Reading the interface between a minibinder and a DUF4142 protein

The target, a DUF4142 domain-containing protein from a Marinimicrobia bacterium: MKFSYLYLPLLIIWAKPLHADIDINEIKDNMYYEIVNAKKKYQSIKNNFRSPYINNINNYSLYTNYLDSLRILAENLEINRQKLFISIRDIDLLDDDIYFINELNNSSILLFNIINGFGRIYHTYLIHMISSEYSLEQYSLDMENLLRLEKKYSLFK

The starting binder, 65 residues long: SSSSKSEIKKRIKIIISILKALSKLAKAAASSDDEDKYNRVFSPIWRISTALLKILVSLLKQLKQ

Modelled complex:
């Protein structure tokens, strides 16, 4: 059973009214799709990064813009996570809603850390390439650690 | 024109030094077990570092002129 997508729509359809508040379902849906879209954008931007051996000035400008896009993506993801927490603070939630929101929160934090981790590693690498102080060994180690974190990521696969 | 290239090179060296210091700070924060501290420290560092990196790239382009 494709647990993530089928479970969410079925919960919305079959769920009892939560103190007659439609806003909780809209809040959950918005957060879910923000996380899914953020992961898609991260993967798309990540795929545009090239080997650290590139020392063309136009490539530095292009990769700096990609890093800025990743920063904005991470910031928006964190803003949306904070809005979720604030929006539900005073609502009596059913146990199933509490579980689902905890899953969203954990996945959002992990994805935020993955995006920031990649951005930090490659930002450091660009600085060292420009200053001719590059270490491929350190870059490879840092990226290997990030890959372990990426493998742990899960949002209703 | 060519007298200004020395000033551009000086600014490039200063910006690289600042970026390296920020990179060390971000790396130290990333090794923390406290995820909340990591998020609070890294986000403003990333914003500043990206702005400085854009300036650095602009100065490198000016140096080629």
């Amino acid at each position: 059973m494709k647990f993530s997508y089928l479970y969410l729509p079925l919960l919305i359809i079959w769920a009892k009214p939560l103190h007659a508040d439609i806003d909780i379902n809209e809040i959950k849906d918005n957060m879910y799709y923000e996380i899914v879209n953020a992961k898609k954008k991260y993967q798309s931007i990540k795929n545009n990064f090239r080997s650290p051996y590139i020392n063309n000035i136009n490539n530095y400008s292009l990769y700096t813009n990609y890093l800025d896009s990743l920063r904005i993506l991470a910031e928006n993801l964190e803003i949306n996570r904070q809005k979720l927490f604030i929006s539900i603070r005073d609502i009596d939630l059913l146990d199933d809603d509490i579980y689902f929101i905890n899953e969203l929160n954990n996945s959002s934090i992990l994805l935020f850390n993955i995006i920031n981790g990649f951005g930090r590693i490659y930002h450091t690498y660009l600085i060292h390439m420009i200053s001719s102080e590059y270490s491929l060994e350190q870059y490879s180690l840092d990226m290997e650690n990030l890959l372990r974190l990426e493998k742990k990521y899960s949002l209703f696969k | 024109s060519s007298s200004s290239k020395s000033e551009i090179k000086k600014r490039i060296k200063i910006i690289i030094s600042i970026l390296k210091a920020l990179s060390k700070l971000a790396k130290a924060a990333a090794s923390s077990d406290d995820e909340d501290k990591y998020n609070r420290v890294f986000s403003p560092i990333w914003r500043i570092s990206t702005a400085l990196l854009k300036i650095l790239v602009s100065l490198l382009k000016q140096l080629k002129q």

The site is mostly helical. One stretch of the target, from I57 to E75, faces the binder's second helix. Another, from F112 to the loop residue E133, meets both binder helices.

Structures and outcomes alike come from computer prediction, and nothing here is measured. Each round mutates the best design so far, called the parent, and only an improvement is carried forward.

Round 1 introduces K20L, S23V and V57I, and the predicted interaction is reinforced. On the first helix, L20 trades a salt bridge with target E133 for packing on target I127, and V23 packs on target T124 where serine made a hydrogen bond. On the second, the binder's I57 keeps target Y60 and S61 and also reaches the target's own I57. Added nonpolar contact plausibly helps, though no single mutation can take the credit. This becomes the parent.

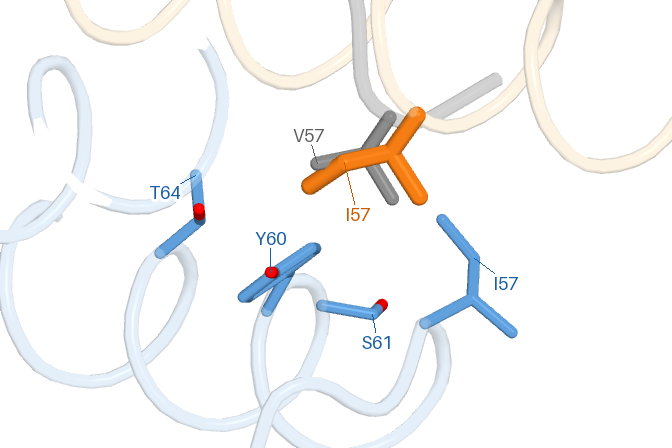
V57I beside target I57, Y60, S61 and T64, with the old side chain gray, the new one orange and target residues blue. These views use one predicted model apiece and draw its polar contacts as dashes; the text counts only contacts that most of the models share.

In round 2, the T50Y, K54R, I57S variant's engagement with the target is predicted to fade sharply. In the parent, T50 touches target D68 and H123, K54 pairs with D68, and binder I57 packs around target Y60. The variant cannot be placed reliably, so its contacts are unknown. Crowding by tyrosine and lost packing with serine are both possible causes.

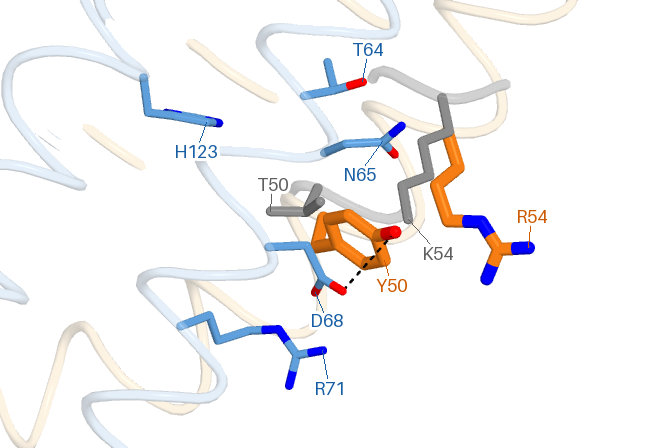
T50Y and K54R with target T64, N65, D68, R71 and H123.

In round 3, T50V alone produces tighter predicted binding than the parent. Valine has threonine's shape, with a methyl in place of the hydroxyl. It gives up the hydrogen bond to target H123, keeps target D68 and adds packing on target L67, while binder S49 now hydrogen-bonds to H123. A small nonpolar group seems to suit this spot, and V50 is carried forward.

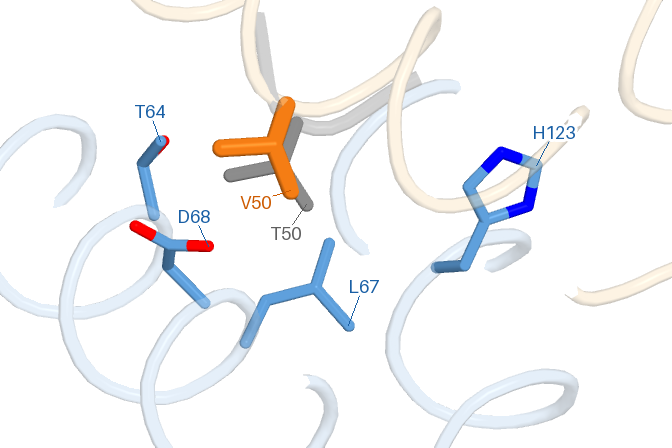
T50V with target T64, L67, D68 and H123.

The L60F mutant of round 4 is expected to bind about as well as the parent. Leucine packs on target I57 and Y60, whereas phenylalanine packs on target I130. One hydrophobic contact apparently substitutes for another, and the parent keeps L60.

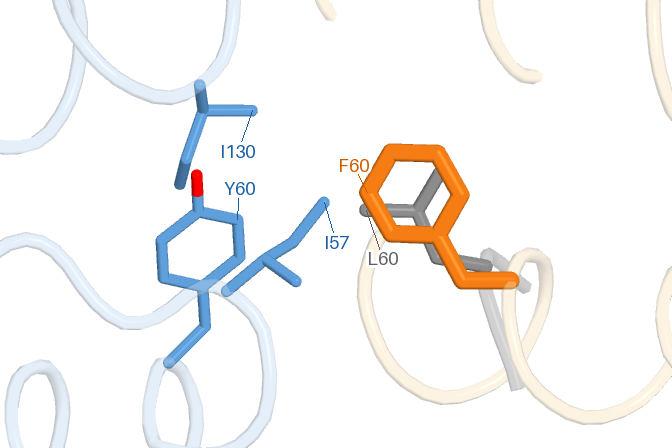
L60F with target I57, Y60 and I130.

With K37L, R47E and V50I in round 5, the modelled complex is looser than the parent's. Position 37 has no lasting target contact either way. E47 still packs on target R71 and removes a like-charge pairing there, but loses the salt bridge to target E75. I50 keeps valine's contacts and extends to R71. The lost bridge or the extra bulk could be responsible.

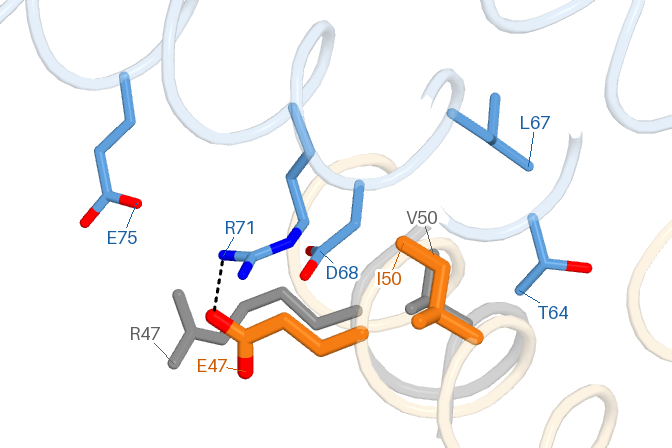
V50I and R47E with target L67, D68, R71 and E75.

Round 6 tests L53R, which is expected to weaken the complex greatly. Leucine packs on target T64. Arginine keeps that contact, reaches target L126 and hydrogen-bonds to the backbone of target H123, but binder S49 loses its bond to H123 and V23 leaves target I127. A long, charged side chain probably fits poorly in this largely nonpolar space.

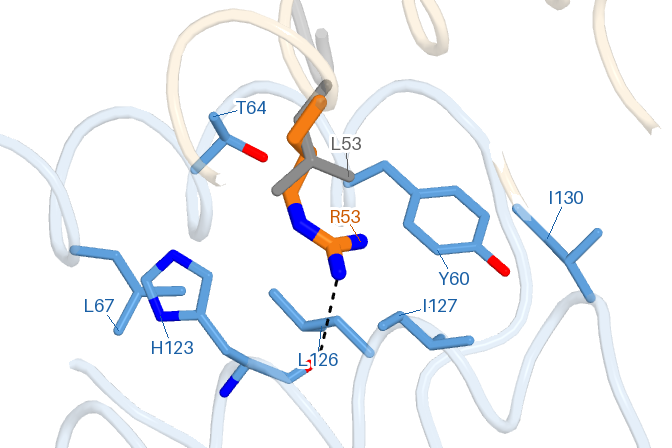
L53R with target T64, H123, L126 and I127.

Due to I45S and K61A in round 7, the predicted interaction is undermined. I45 only grazes target H123, and serine has no consistent contact. K61 packs on target I57, which alanine scarcely reaches. Both mutations remove carbon from the interface's margin, and either may matter.

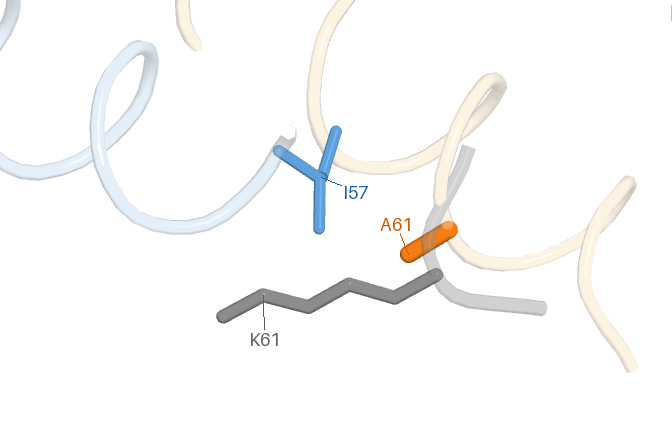
K61A with target I57.

In round 8, the L20F, E35L variant's computed engagement with the target fades. F20 keeps leucine's contacts with target I127, S131 and E133 and adds H128, but binder V23 loses I127. Position 35 only brushes the target before and after. The ring may disturb neighboring packing, though its effect is not isolated.

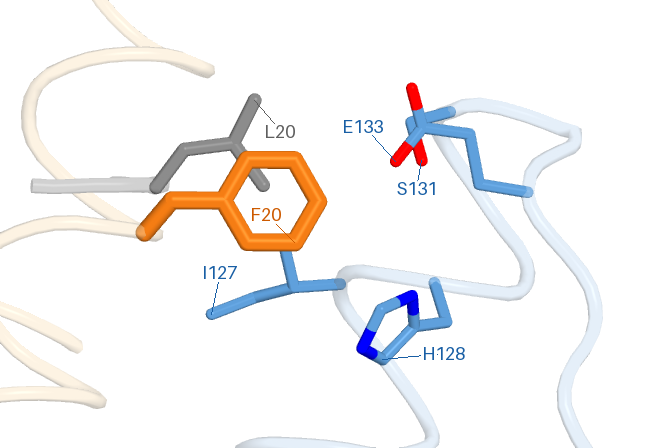
L20F with target I127, H128, S131 and E133.

In round 9, W46E gives looser predicted binding than the parent. Tryptophan packs on target L67, L70, R71, N116 and G119 and hydrogen-bonds to the backbone of L67. Glutamate merely skims target R120 and H123, and binder V50 loses its packing too. The indole ring appears to fill a broad hollow, which a small charged group cannot do.

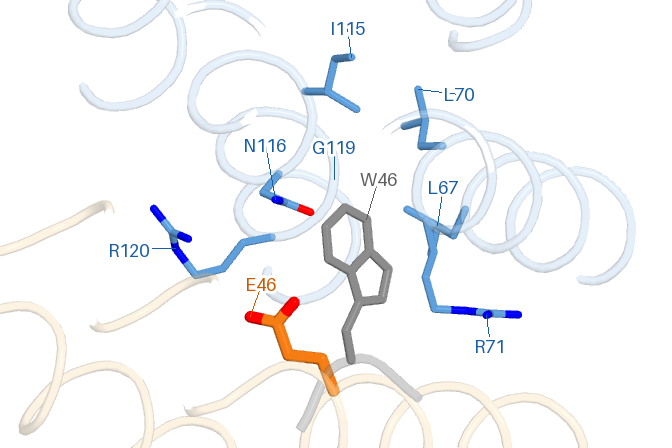
W46E with target L67, L70, R71, N116 and G119.

The V23M, E35A mutant of round 10 is expected to bind less avidly than the parent. V23 packs on target H123, T124, I127 and H128, while methionine retains only H123 and I127. Binder L20 also loses target S131 and E133. Position 35 remains marginal, so a poorer fit of the longer side chain at 23 is a reasonable but unproven explanation.

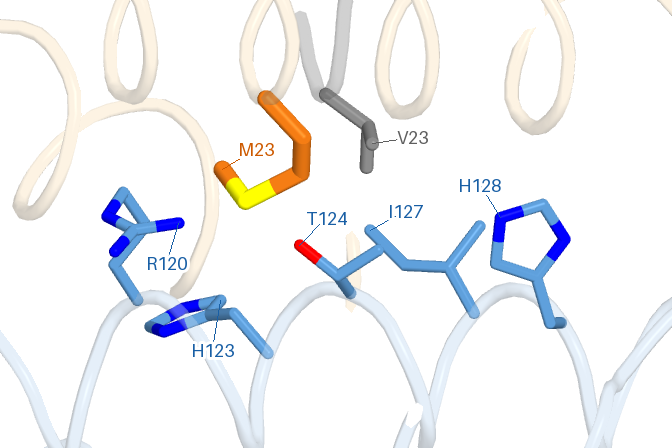
V23M with target H123, T124, I127 and H128.

With L60D in round 11, the complex is predicted to be looser than the parent's. Leucine's packing on target I57 and Y60 disappears, and aspartate finds no lasting partner. Taken with L60F, this suggests that hydrophobic character matters more here than exact shape.

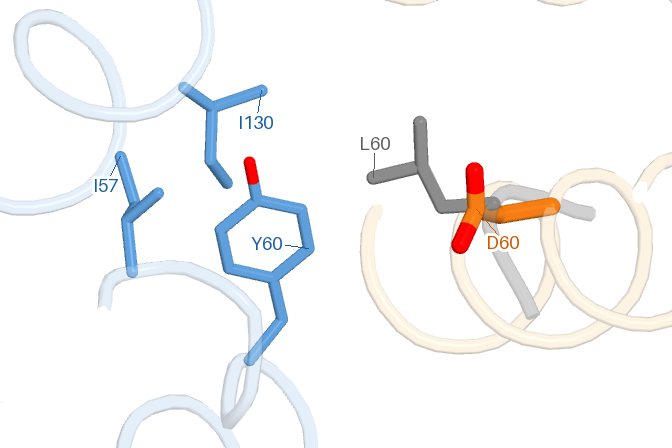
L60D with target I57, Y60 and I130.

Round 12 brings E35D and K64E, which are expected to strengthen the complex. D35 packs on target N113, which glutamate hardly touched. Binder E64 packs on target I57, where the parent's lysine had no stable contact. Both ends of the second helix seem to settle closer, though the two effects cannot be separated. This is the new parent.

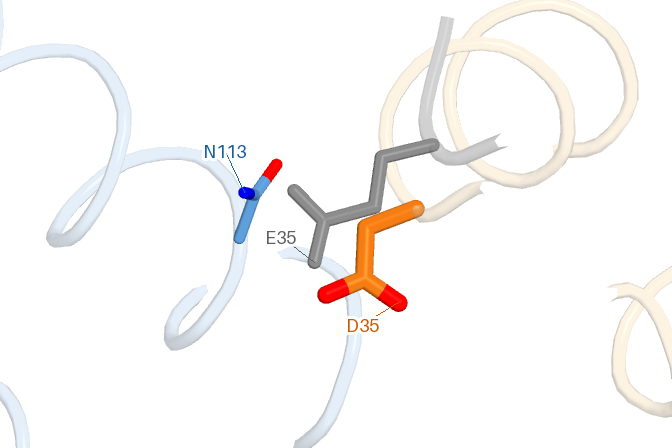
E35D with target N113.

Due to L20D in round 13, the predicted interaction is severely undermined. Aspartate hydrogen-bonds to target H128 but gives up leucine's packing on target S131 and E133, and binder V23 loses target I127 and H128. A negative charge near E133, with less nonpolar surface, probably costs more than the bond repays.

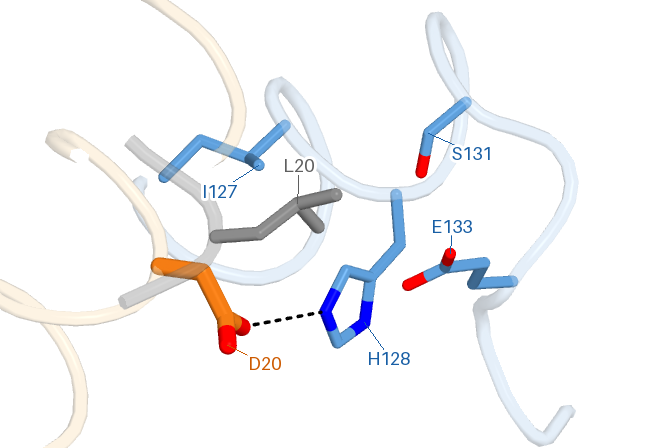
L20D with target I127, H128, S131 and E133.

In round 14, the I45L, L53Y variant's modelled engagement with the target falls steeply. L45 loses a faint contact with target H123. Y53 keeps target T64, adds L67, H123, L126, I127 and I130, and forms hydrogen bonds to H123 and I127. Meanwhile binder L20 and V23 lose packing. As with arginine, a large residue at 53 may displace the first helix, although I45L could contribute. More contacts at one position need not make a better interface.

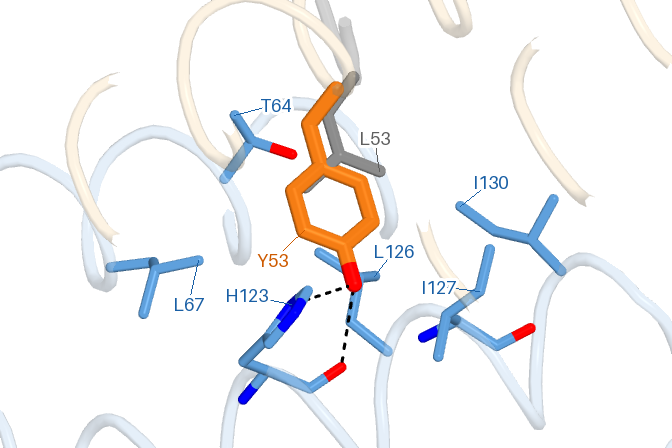
L53Y with target T64, L67, H123, L126, I127 and I130.

In round 15, L22F with L60G produces much looser predicted binding than the parent. F22 loses leucine's light touch on target H123. G60 has no side chain to cover target I57 and Y60, and binder K61 loses target I57 as well. Glycine also tends to destabilize helices, which may add to the cost.

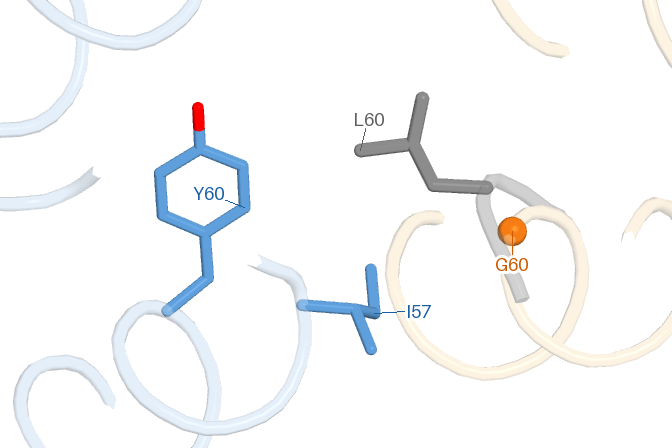
L60G with target I57 and Y60.

In round 16, the binder's I57H mutant is expected to bind far less avidly than the parent. Histidine still packs on target Y60 and S61 but loses T64, while binder L53 and L56 come against Y60. A flat, polar ring may rearrange packing that suits a branched aliphatic residue, but the contacts do not fully explain so large a drop.

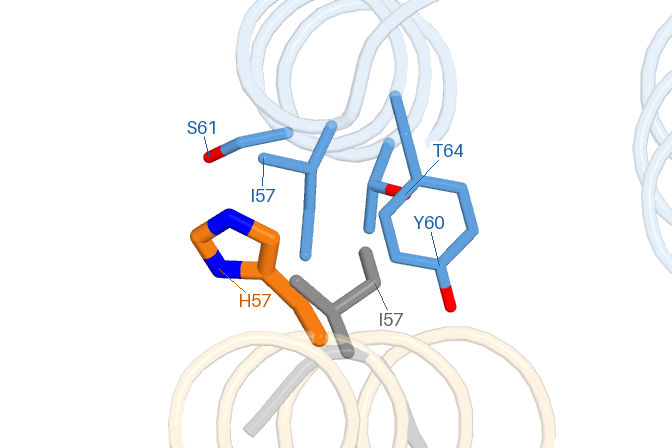
Binder I57H with target I57, Y60, S61 and T64.

With S43R and K54R in round 17, the complex is predicted to be tighter than the parent's. S43 scarcely reaches target E75, whereas R43 packs on target E75, F112 and N116 and hydrogen-bonds to N116 and the backbone of target R71. R54 keeps lysine's salt bridge to target D68 and adds a hydrogen bond to target N65. Arginine's reach and hydrogen-bond donors plausibly outweigh the loss of binder R47's bridge to E75. Both mutations are kept, and K54R's presence here suggests that it was not the main problem in round 2.

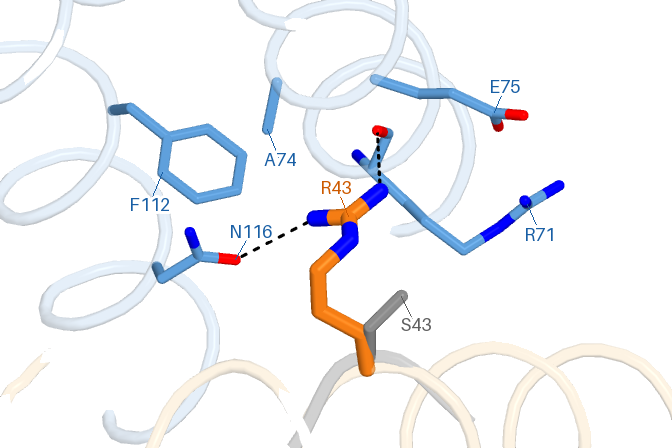
S43R with target R71, A74, E75, F112 and N116.

This design is the best overall, with a confidently modelled interface and far better predicted binding than the start. It carries K20L, S23V, E35D, S43R, T50V, K54R, V57I and K64E.

The final sequence: SSSSKSEIKKRIKIIISILLALVKLAKAAASSDDDDKYNRVFRPIWRISVALLRILISLLKQLEQ

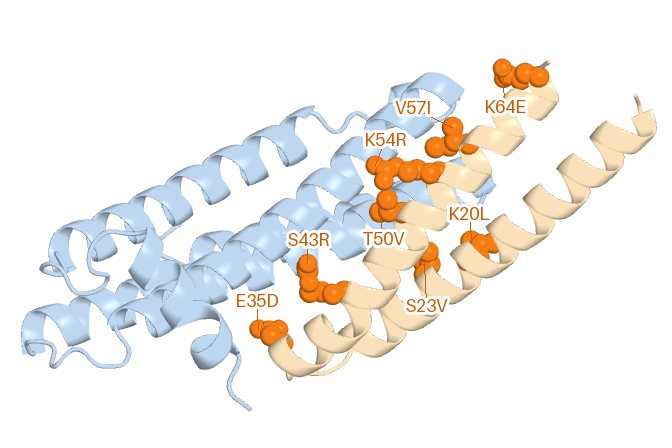
The whole final complex, with the target pale blue, the binder pale orange and side chains that differ from the start as orange spheres.

For this target, the predictions favor a closely fitted nonpolar core. On the binder's second helix, that means tryptophan at 46 against target L67 and L70, valine at 50, leucine at 53, isoleucine at 57, and leucine or phenylalanine at 60. On the first helix, they favor leucine at 20 and valine at 23, facing target H123 to E133.

Around that core, they favor arginines at binder positions 43 and 54, reaching target N116 and D68, and acidic residues at 35 and 64, although each pair is tested only together. They disfavor acids at 20, 46 and 60, arginine at 53 and histidine at 57. Less certainly, since other mutations accompany them, they also disfavor larger side chains at 20, 23, 50 and 53 and very small ones at 57 and 60.